# Fitting a two-helix minibinder to a 2Fe-2S ferredoxin

The surface this binder covers has three parts: a loop of mostly small residues, a helix that mixes acidic and hydrophobic side chains, and a helical stretch near the C-terminus where positive charges sit beside hydrophobic groups. It belongs to a tetrapod 2Fe-2S ferredoxin-type domain-containing protein.

Target sequence: MHRRRWAPLIFAKISYSSADPVTVHFINRDGERLTTTAKEGESFLQVVVNQNLAIDGFGACEGTLACSTCHLIFEKDAFQKLDAISDEEMDMLDLAYGLTETSRLGCQVHIKKLMNGVTVQVPVEVSDVRRQLEVGKQSKQ

Starting binder: SRKRRLKKLIKLYKIFQRKYKELEKKYKEFKKNNGGDKKEEKKFLRIFRILQENIYETYLRIKSQ

Backbone model:
Amino acid sequence: MHRRRWAPLIFAKISYSSADPVTVHFINRDGERLTTTAKEGESFLQVVVNQNLAIDGFGACEGTLACSTCHLIFEKDAFQKLDAISDEEMDMLDLAYGLTETSRLGCQVHIKKLMNGVTVQVPVEVSDVRRQLEVGKQSKQ
Amino acid sequence: SRKRRLKKLIKLYKIFQRKYKELEKKYKEFKKNNGGDKKEEKKFLRIFRILQENIYETYLRIKSQ
């Protein structure tokens, strides 16, 4: 059995784990902190899928920009360093429930080494057709 | 502005309809080649439902403008 430890874990075991892991924290809708490792170049959606993170309904369209269920709220410092948003992502993101100024779609944002230790928030609102119909009249989050 | 938001909603409505038609084509090919993979078929059906919901939601938002 393998246990994670501080300080020279790369010297302590033989493992098939990533050579250059990036630690990422997801704050789930219930406030649970899900800590995992990611590889540079993976999208945040790929991280959730590859690590089997228990985030209900996340990335339901599998990165096709047909939904906003991979919506993540970034820390301000990390957000400012993300690659430029495409027009297609922006159009889909505009429909996201709980949109903030530091929101992106996780299927379009890729892990970089500088993100080691980054925390992202899964929006707390539950996507439900009945709730969306009731709330859509307000046009505000 | 209200006019700008309405134009964006109409654009998204059309995008979702186009994506729905594209998915129908892919699903027909999936069923033709081998529709026995229940896990893959569930993925198609889930994305269909998402697109239907998005089309309906954008339609309602357009109507409320």

All structures and outcomes here are computed predictions, and none has been tested by experiment. Each round makes substitutions in the parent, the best design so far. The first parent, 65 residues long, has no reliably predicted position on the target.

## Round 1: N54V

This substitution trades a polar amide on binder helix 2 for a branched hydrocarbon. With the parent unplaced, N54 has no known partners. When N54V is applied, contact with the target should weaken. The variant also lacks a dependable pose, so contacts cannot explain the decline.

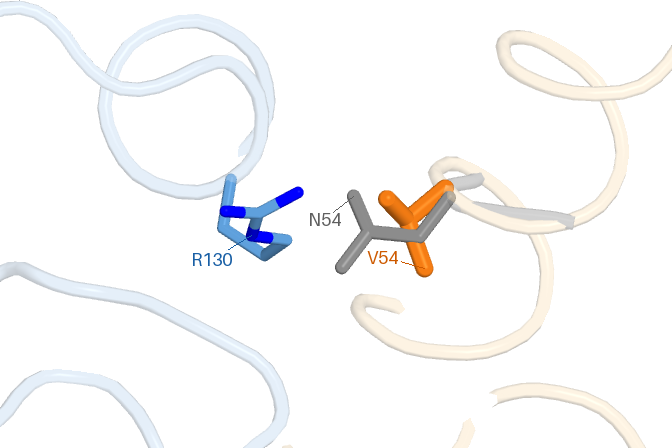
N54V near target R130, with the old binder laid onto the new pose, the old side chain gray, the new one orange and target residues blue. In every panel, a dashed line is a polar contact in that particular model; the text counts only contacts that most of the models share.

## Round 2: K11Y and N54L

K11 on binder helix 1 becomes aromatic and N54 becomes leucine; neither has assignable contacts yet. The pair is a predicted loss for binding. The placement remains too uncertain to say why, and the starting design stays the parent.

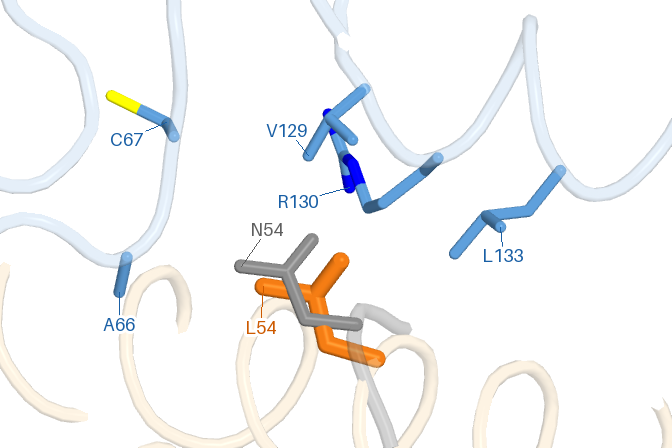
N54L with target A66, C67, V129, R130 and L133.

## Round 3: I15M and E57Y

Each helix of the unplaced binder takes a substitution, I15M on the first and E57Y on the second. With these two, predicted binding goes up sharply.

A credible complex appears, with M15 against target E88 and Y57 against target R130 and L133. Flexible methionine may fit along the glutamate's carbon chain, while tyrosine offers a broad face to arginine and leucine. Neither can be credited alone, and both carry forward.

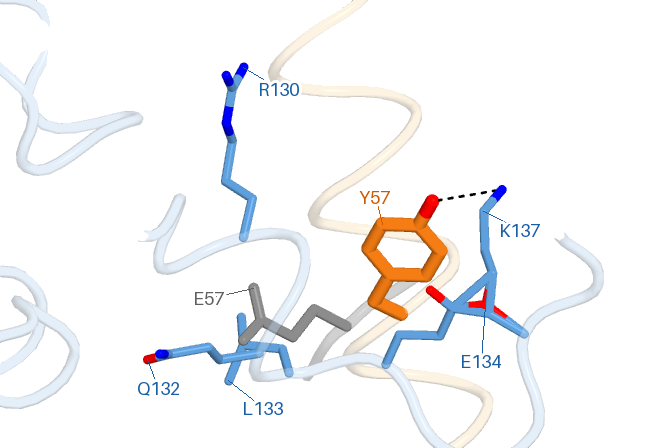
E57Y with target R130, Q132, L133, E134 and K137.

## Round 4: R5Y

R5, early in binder helix 1, has no lasting contact with the target. Variant R5Y is modelled as a binder roughly equivalent to the parent. Tyrosine finds no steady partner either, which probably explains the indifference. The parent keeps R5.

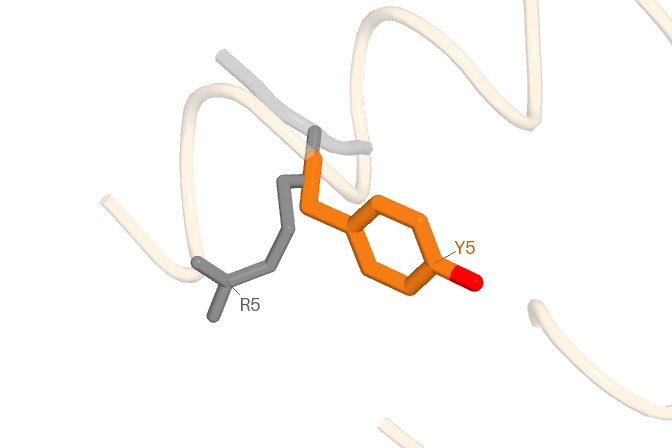
R5Y, with no target residue close enough to draw.

## Round 5: L51F

L51 on binder helix 2 rests against A66 in the target loop. When L51F is applied, the association should weaken.

The ring reaches target T64 and A66, but the binder moves. Its I47 gains contact with target T64, while K19 loses a hydrogen bond to that residue's backbone and I50 leaves target A60. Phenylalanine seems too bulky here, and leucine stays.

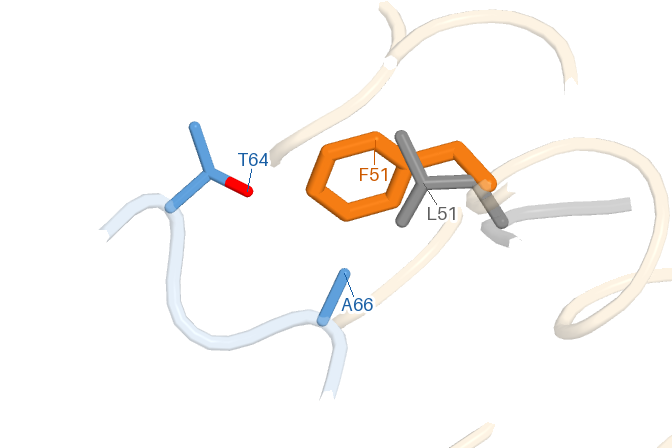
L51F with target T64 and A66.

## Round 6: R46M

R46 on binder helix 2 hydrogen-bonds to the backbone of target A60 and forms a salt bridge with target E62. R46M is a large loss for predicted binding, and the binder can no longer be placed reliably. Methionine offers neither the charge nor the hydrogen-bond donors, so R46 probably anchors the helix to the loop.

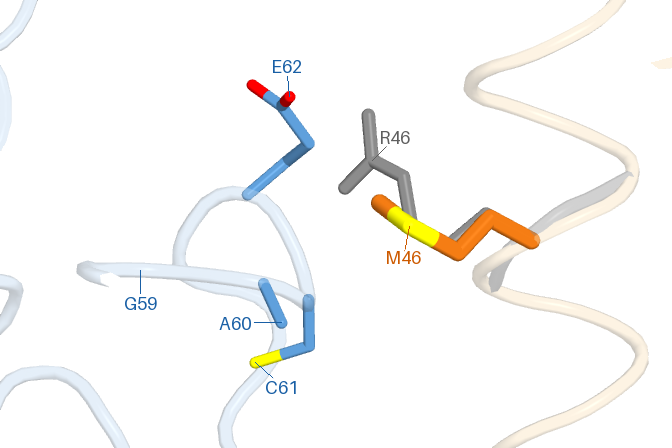
R46M laid onto the parent's pose, with target G59, A60, C61 and E62.

## Round 7: K11R and L60K

Binder K11 lies against target D91 in a salt bridge, whereas L60 on helix 2 has no regular partner. With K11R and L60K, computed binding stays about put.

R11 preserves the bridge, and K60 lands near the similarly charged target K137. Either both effects are small or they cancel. Neither substitution is kept.

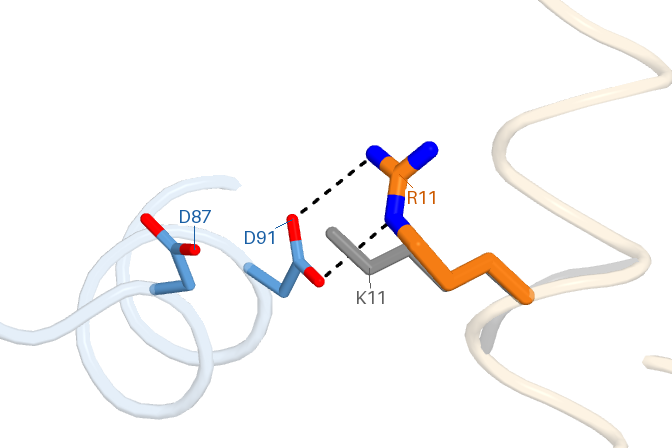
K11R with target D87 and D91.

## Round 8: F16I, K19W and K43R

On binder helix 1, F16 touches target M92. K19 lies along target T64 and L65, hydrogen-bonds to the former's backbone and pairs with target E88. K43 on helix 2 touches target E62.

The triple variant is modelled as a severely compromised binder, without a trustworthy pose. Losing K19's polar links or F16's ring could be responsible, but the substitutions cannot be separated.

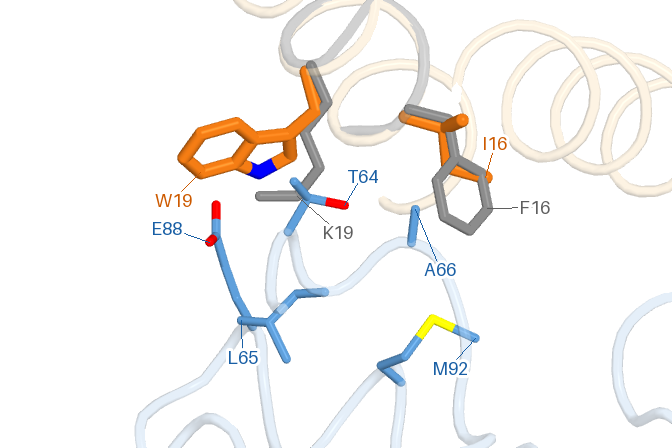
K19W and F16I laid onto the parent's pose, with target T64, L65, A66, E88 and M92.

## Round 9: K19R and N54H

Binder K19 links the target's loop and E88, while N54 hydrogen-bonds to the backbone of target A66. When K19R and N54H are applied, contact should weaken greatly.

No clear docking position survives. Both replacements can donate hydrogen bonds, but backbone partners demand precise geometry, which one or both larger side chains may miss.

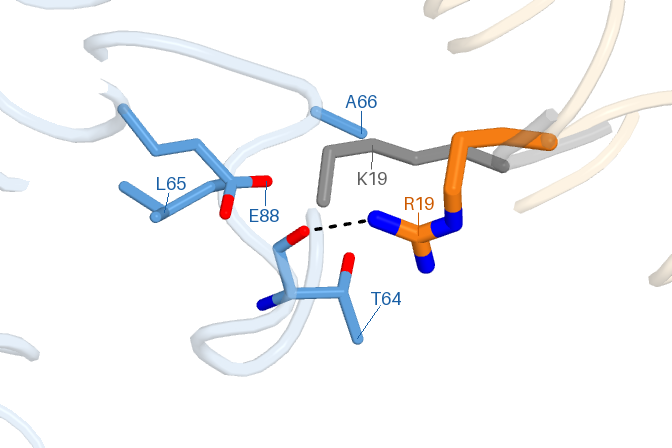
K19R with target T64, L65, A66 and E88.

## Round 10: R18K, N54S and L60F

R18 on binder helix 1 forms a salt bridge with target E88, N54 bonds to target A66, and L60 has no consistent contact. This combination is a large predicted loss for binding, and the pose becomes uncertain. Lysine and serine may fall short of the old partners, though L60F could also contribute.

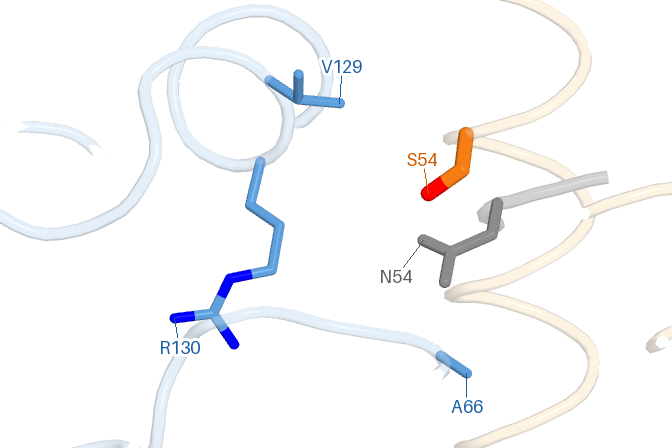
N54S with target A66, V129 and R130.

## Round 11: R18K

Here R18K comes alone, changing the binder arginine that pairs with target E88. Expected binding goes down.

K18 holds no steady contact, and the binder shifts. Positive charge alone appears insufficient without arginine's reach and forked tip. The drop is smaller than in round 10, suggesting that N54S, L60F or both added harm there.

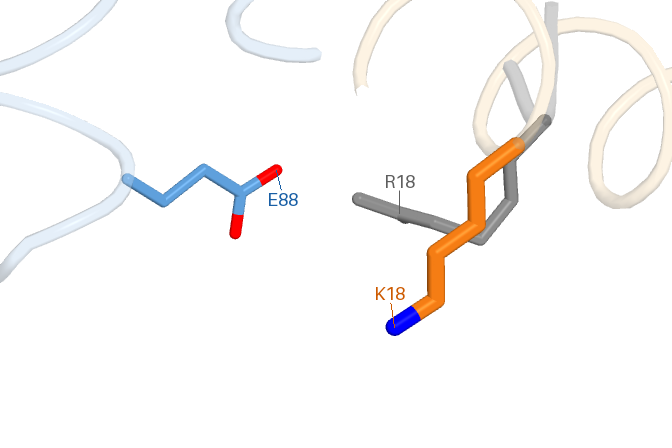
R18K with target E88.

## Round 12: K43L and R46L

Leucines replace two basic residues on binder helix 2. K43 touches target E62, while R46 pairs with that glutamate and bonds to target A60. The variant behaves computationally as a badly compromised binder.

Its placement is unresolved. As in round 6, losing R46's polar interactions is a likely cause, with K43L's share unknown. The round 3 design remains the parent.

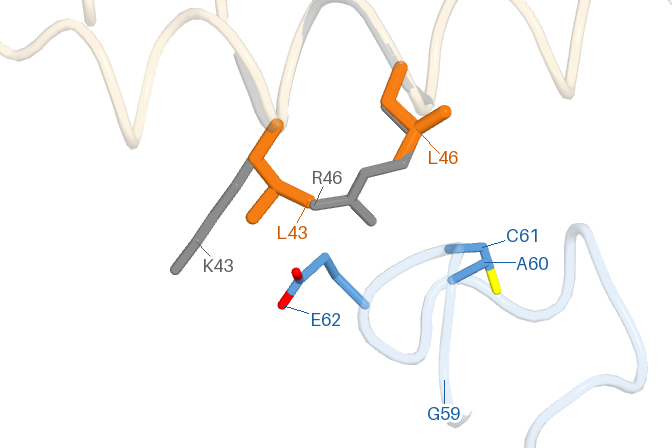
R46L and K43L laid onto the parent's pose, with target G59, A60, C61 and E62.

## Round 13: K11R, F16W and K26D

All three sit on binder helix 1, where K11 pairs with target D91, F16 touches target M92 and K26 has no stable partner. When these substitutions are applied, contact with the target should strengthen.

W16 hydrogen-bonds to the backbone of target L65 and nestles among target A66, M92, L95 and L133. R11 keeps the salt bridge, and D26 only grazes target L9. As the binder resettles, M15 gains target L65, while K19 loses that contact, its hydrogen bond and its salt bridge.

Tryptophan's larger ring and NH donor are a plausible explanation, although F16W is never tested alone. All three carry forward.

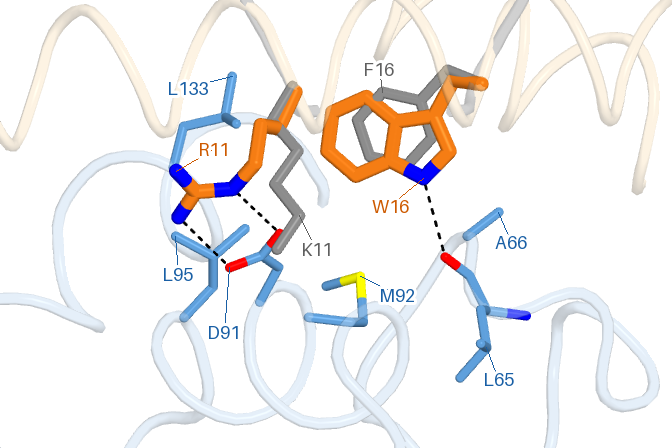
F16W and K11R, with the old binder laid onto the new pose, beside target L65, A66, D91, M92, L95 and L133.

## Round 14: R61Y

R61, late in binder helix 2, sits close to another positive charge, target K137. R61Y is a predicted gain for binding.

Y61 lies against target L133 and K137. The pose adjusts, bringing binder L9 to target L133, L12 to target M92 and W16 to target V129. The benefit probably comes from replacing charge repulsion with aromatic packing. This variant becomes the parent.

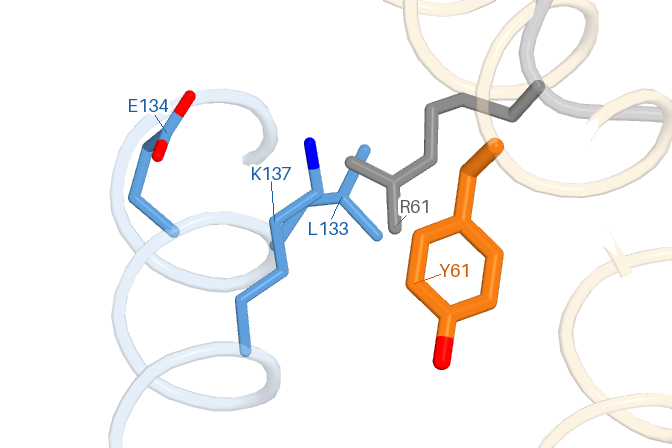
R61Y with target L133, E134 and K137.

## Round 15: R11K, Y57E and Y61R

Three binder positions revert to their starting residues. R11 pairs with target D91, Y57 leans on and hydrogen-bonds to target R130, and Y61 covers target L133 and K137. With the reversions, modelled binding goes down steeply.

K11 retains the salt bridge, but E57 and R61 find no lasting partners. The binder shifts, restoring K19's polar links and W16's contact with target L95 while losing packing at K8, L9 and L12. The missing tyrosines are the likeliest cause, and glutamate apparently cannot compensate despite the positive target residues nearby.

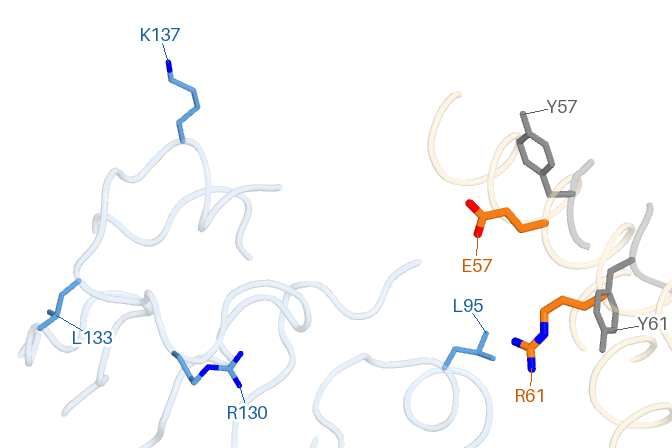
Y57E and Y61R with target L95, R130, L133 and K137.

## Round 16: R5D, L23M and N54Y

On binder helix 1, R5 merely brushes target Q132, L133 and G136, and L23 has no steady contact. N54 bonds to the backbone of target A66 and touches target V129. The variant is predicted to be a much poorer binder.

It has no convincing pose. Tyrosine may be too large for asparagine's place against the loop, though the other substitutions may share the blame. The parent is unchanged.

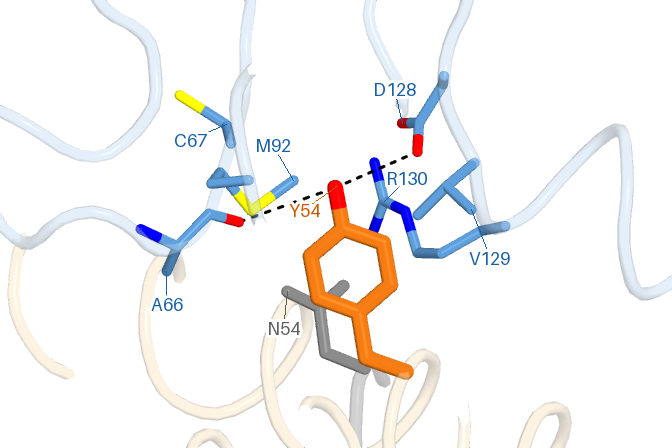
N54Y with target A66, C67, M92, D128, V129 and R130.

## What this target wants from a binder

The best design comes from round 14. It carries K11R, I15M, F16W, K26D, E57Y and R61Y, and is predicted to bind far better than the start.

Final binder: SRKRRLKKLIRLYKMWQRKYKELEKDYKEFKKNNGGDKKEEKKFLRIFRILQENIYYTYLYIKSQ

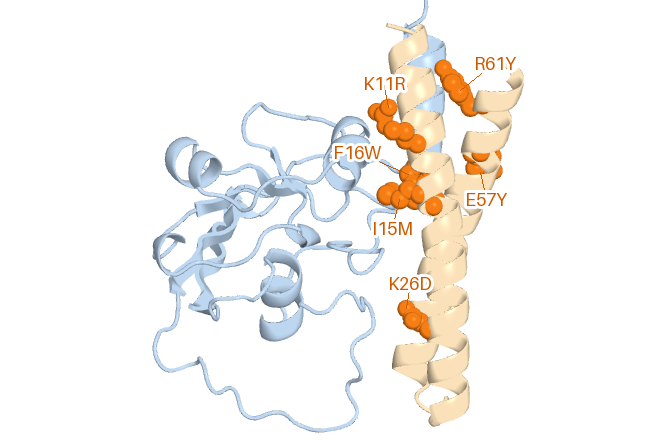
The final complex, with the target pale blue, the binder pale orange and side chains that differ from the start as orange spheres.

At the target loop, the predictions favor well-placed backbone hydrogen bonds: binder R46 to target A60, W16 to target L65 and N54 to target A66. R46 also pairs with target E62, while the binder's aliphatic I47, I50 and L51, along with K19, supply the surrounding packing.

Along the acidic helix, they favor positive charges around a hydrophobic center of binder L12, M15 and W16. Position 18 does better with arginine facing target E88, whereas either lysine or arginine at position 11 reaches target D91. At the C-terminal stretch, they favor binder tyrosines at 57 and 61, against target R130, L133 and K137.

The predictions argue against phenylalanine at binder position 51, hydrophobic replacements for R46 and arginine at 61. Every variant that changes N54 or K19 also fares worse, though mostly alongside other substitutions, so both are safest left in place.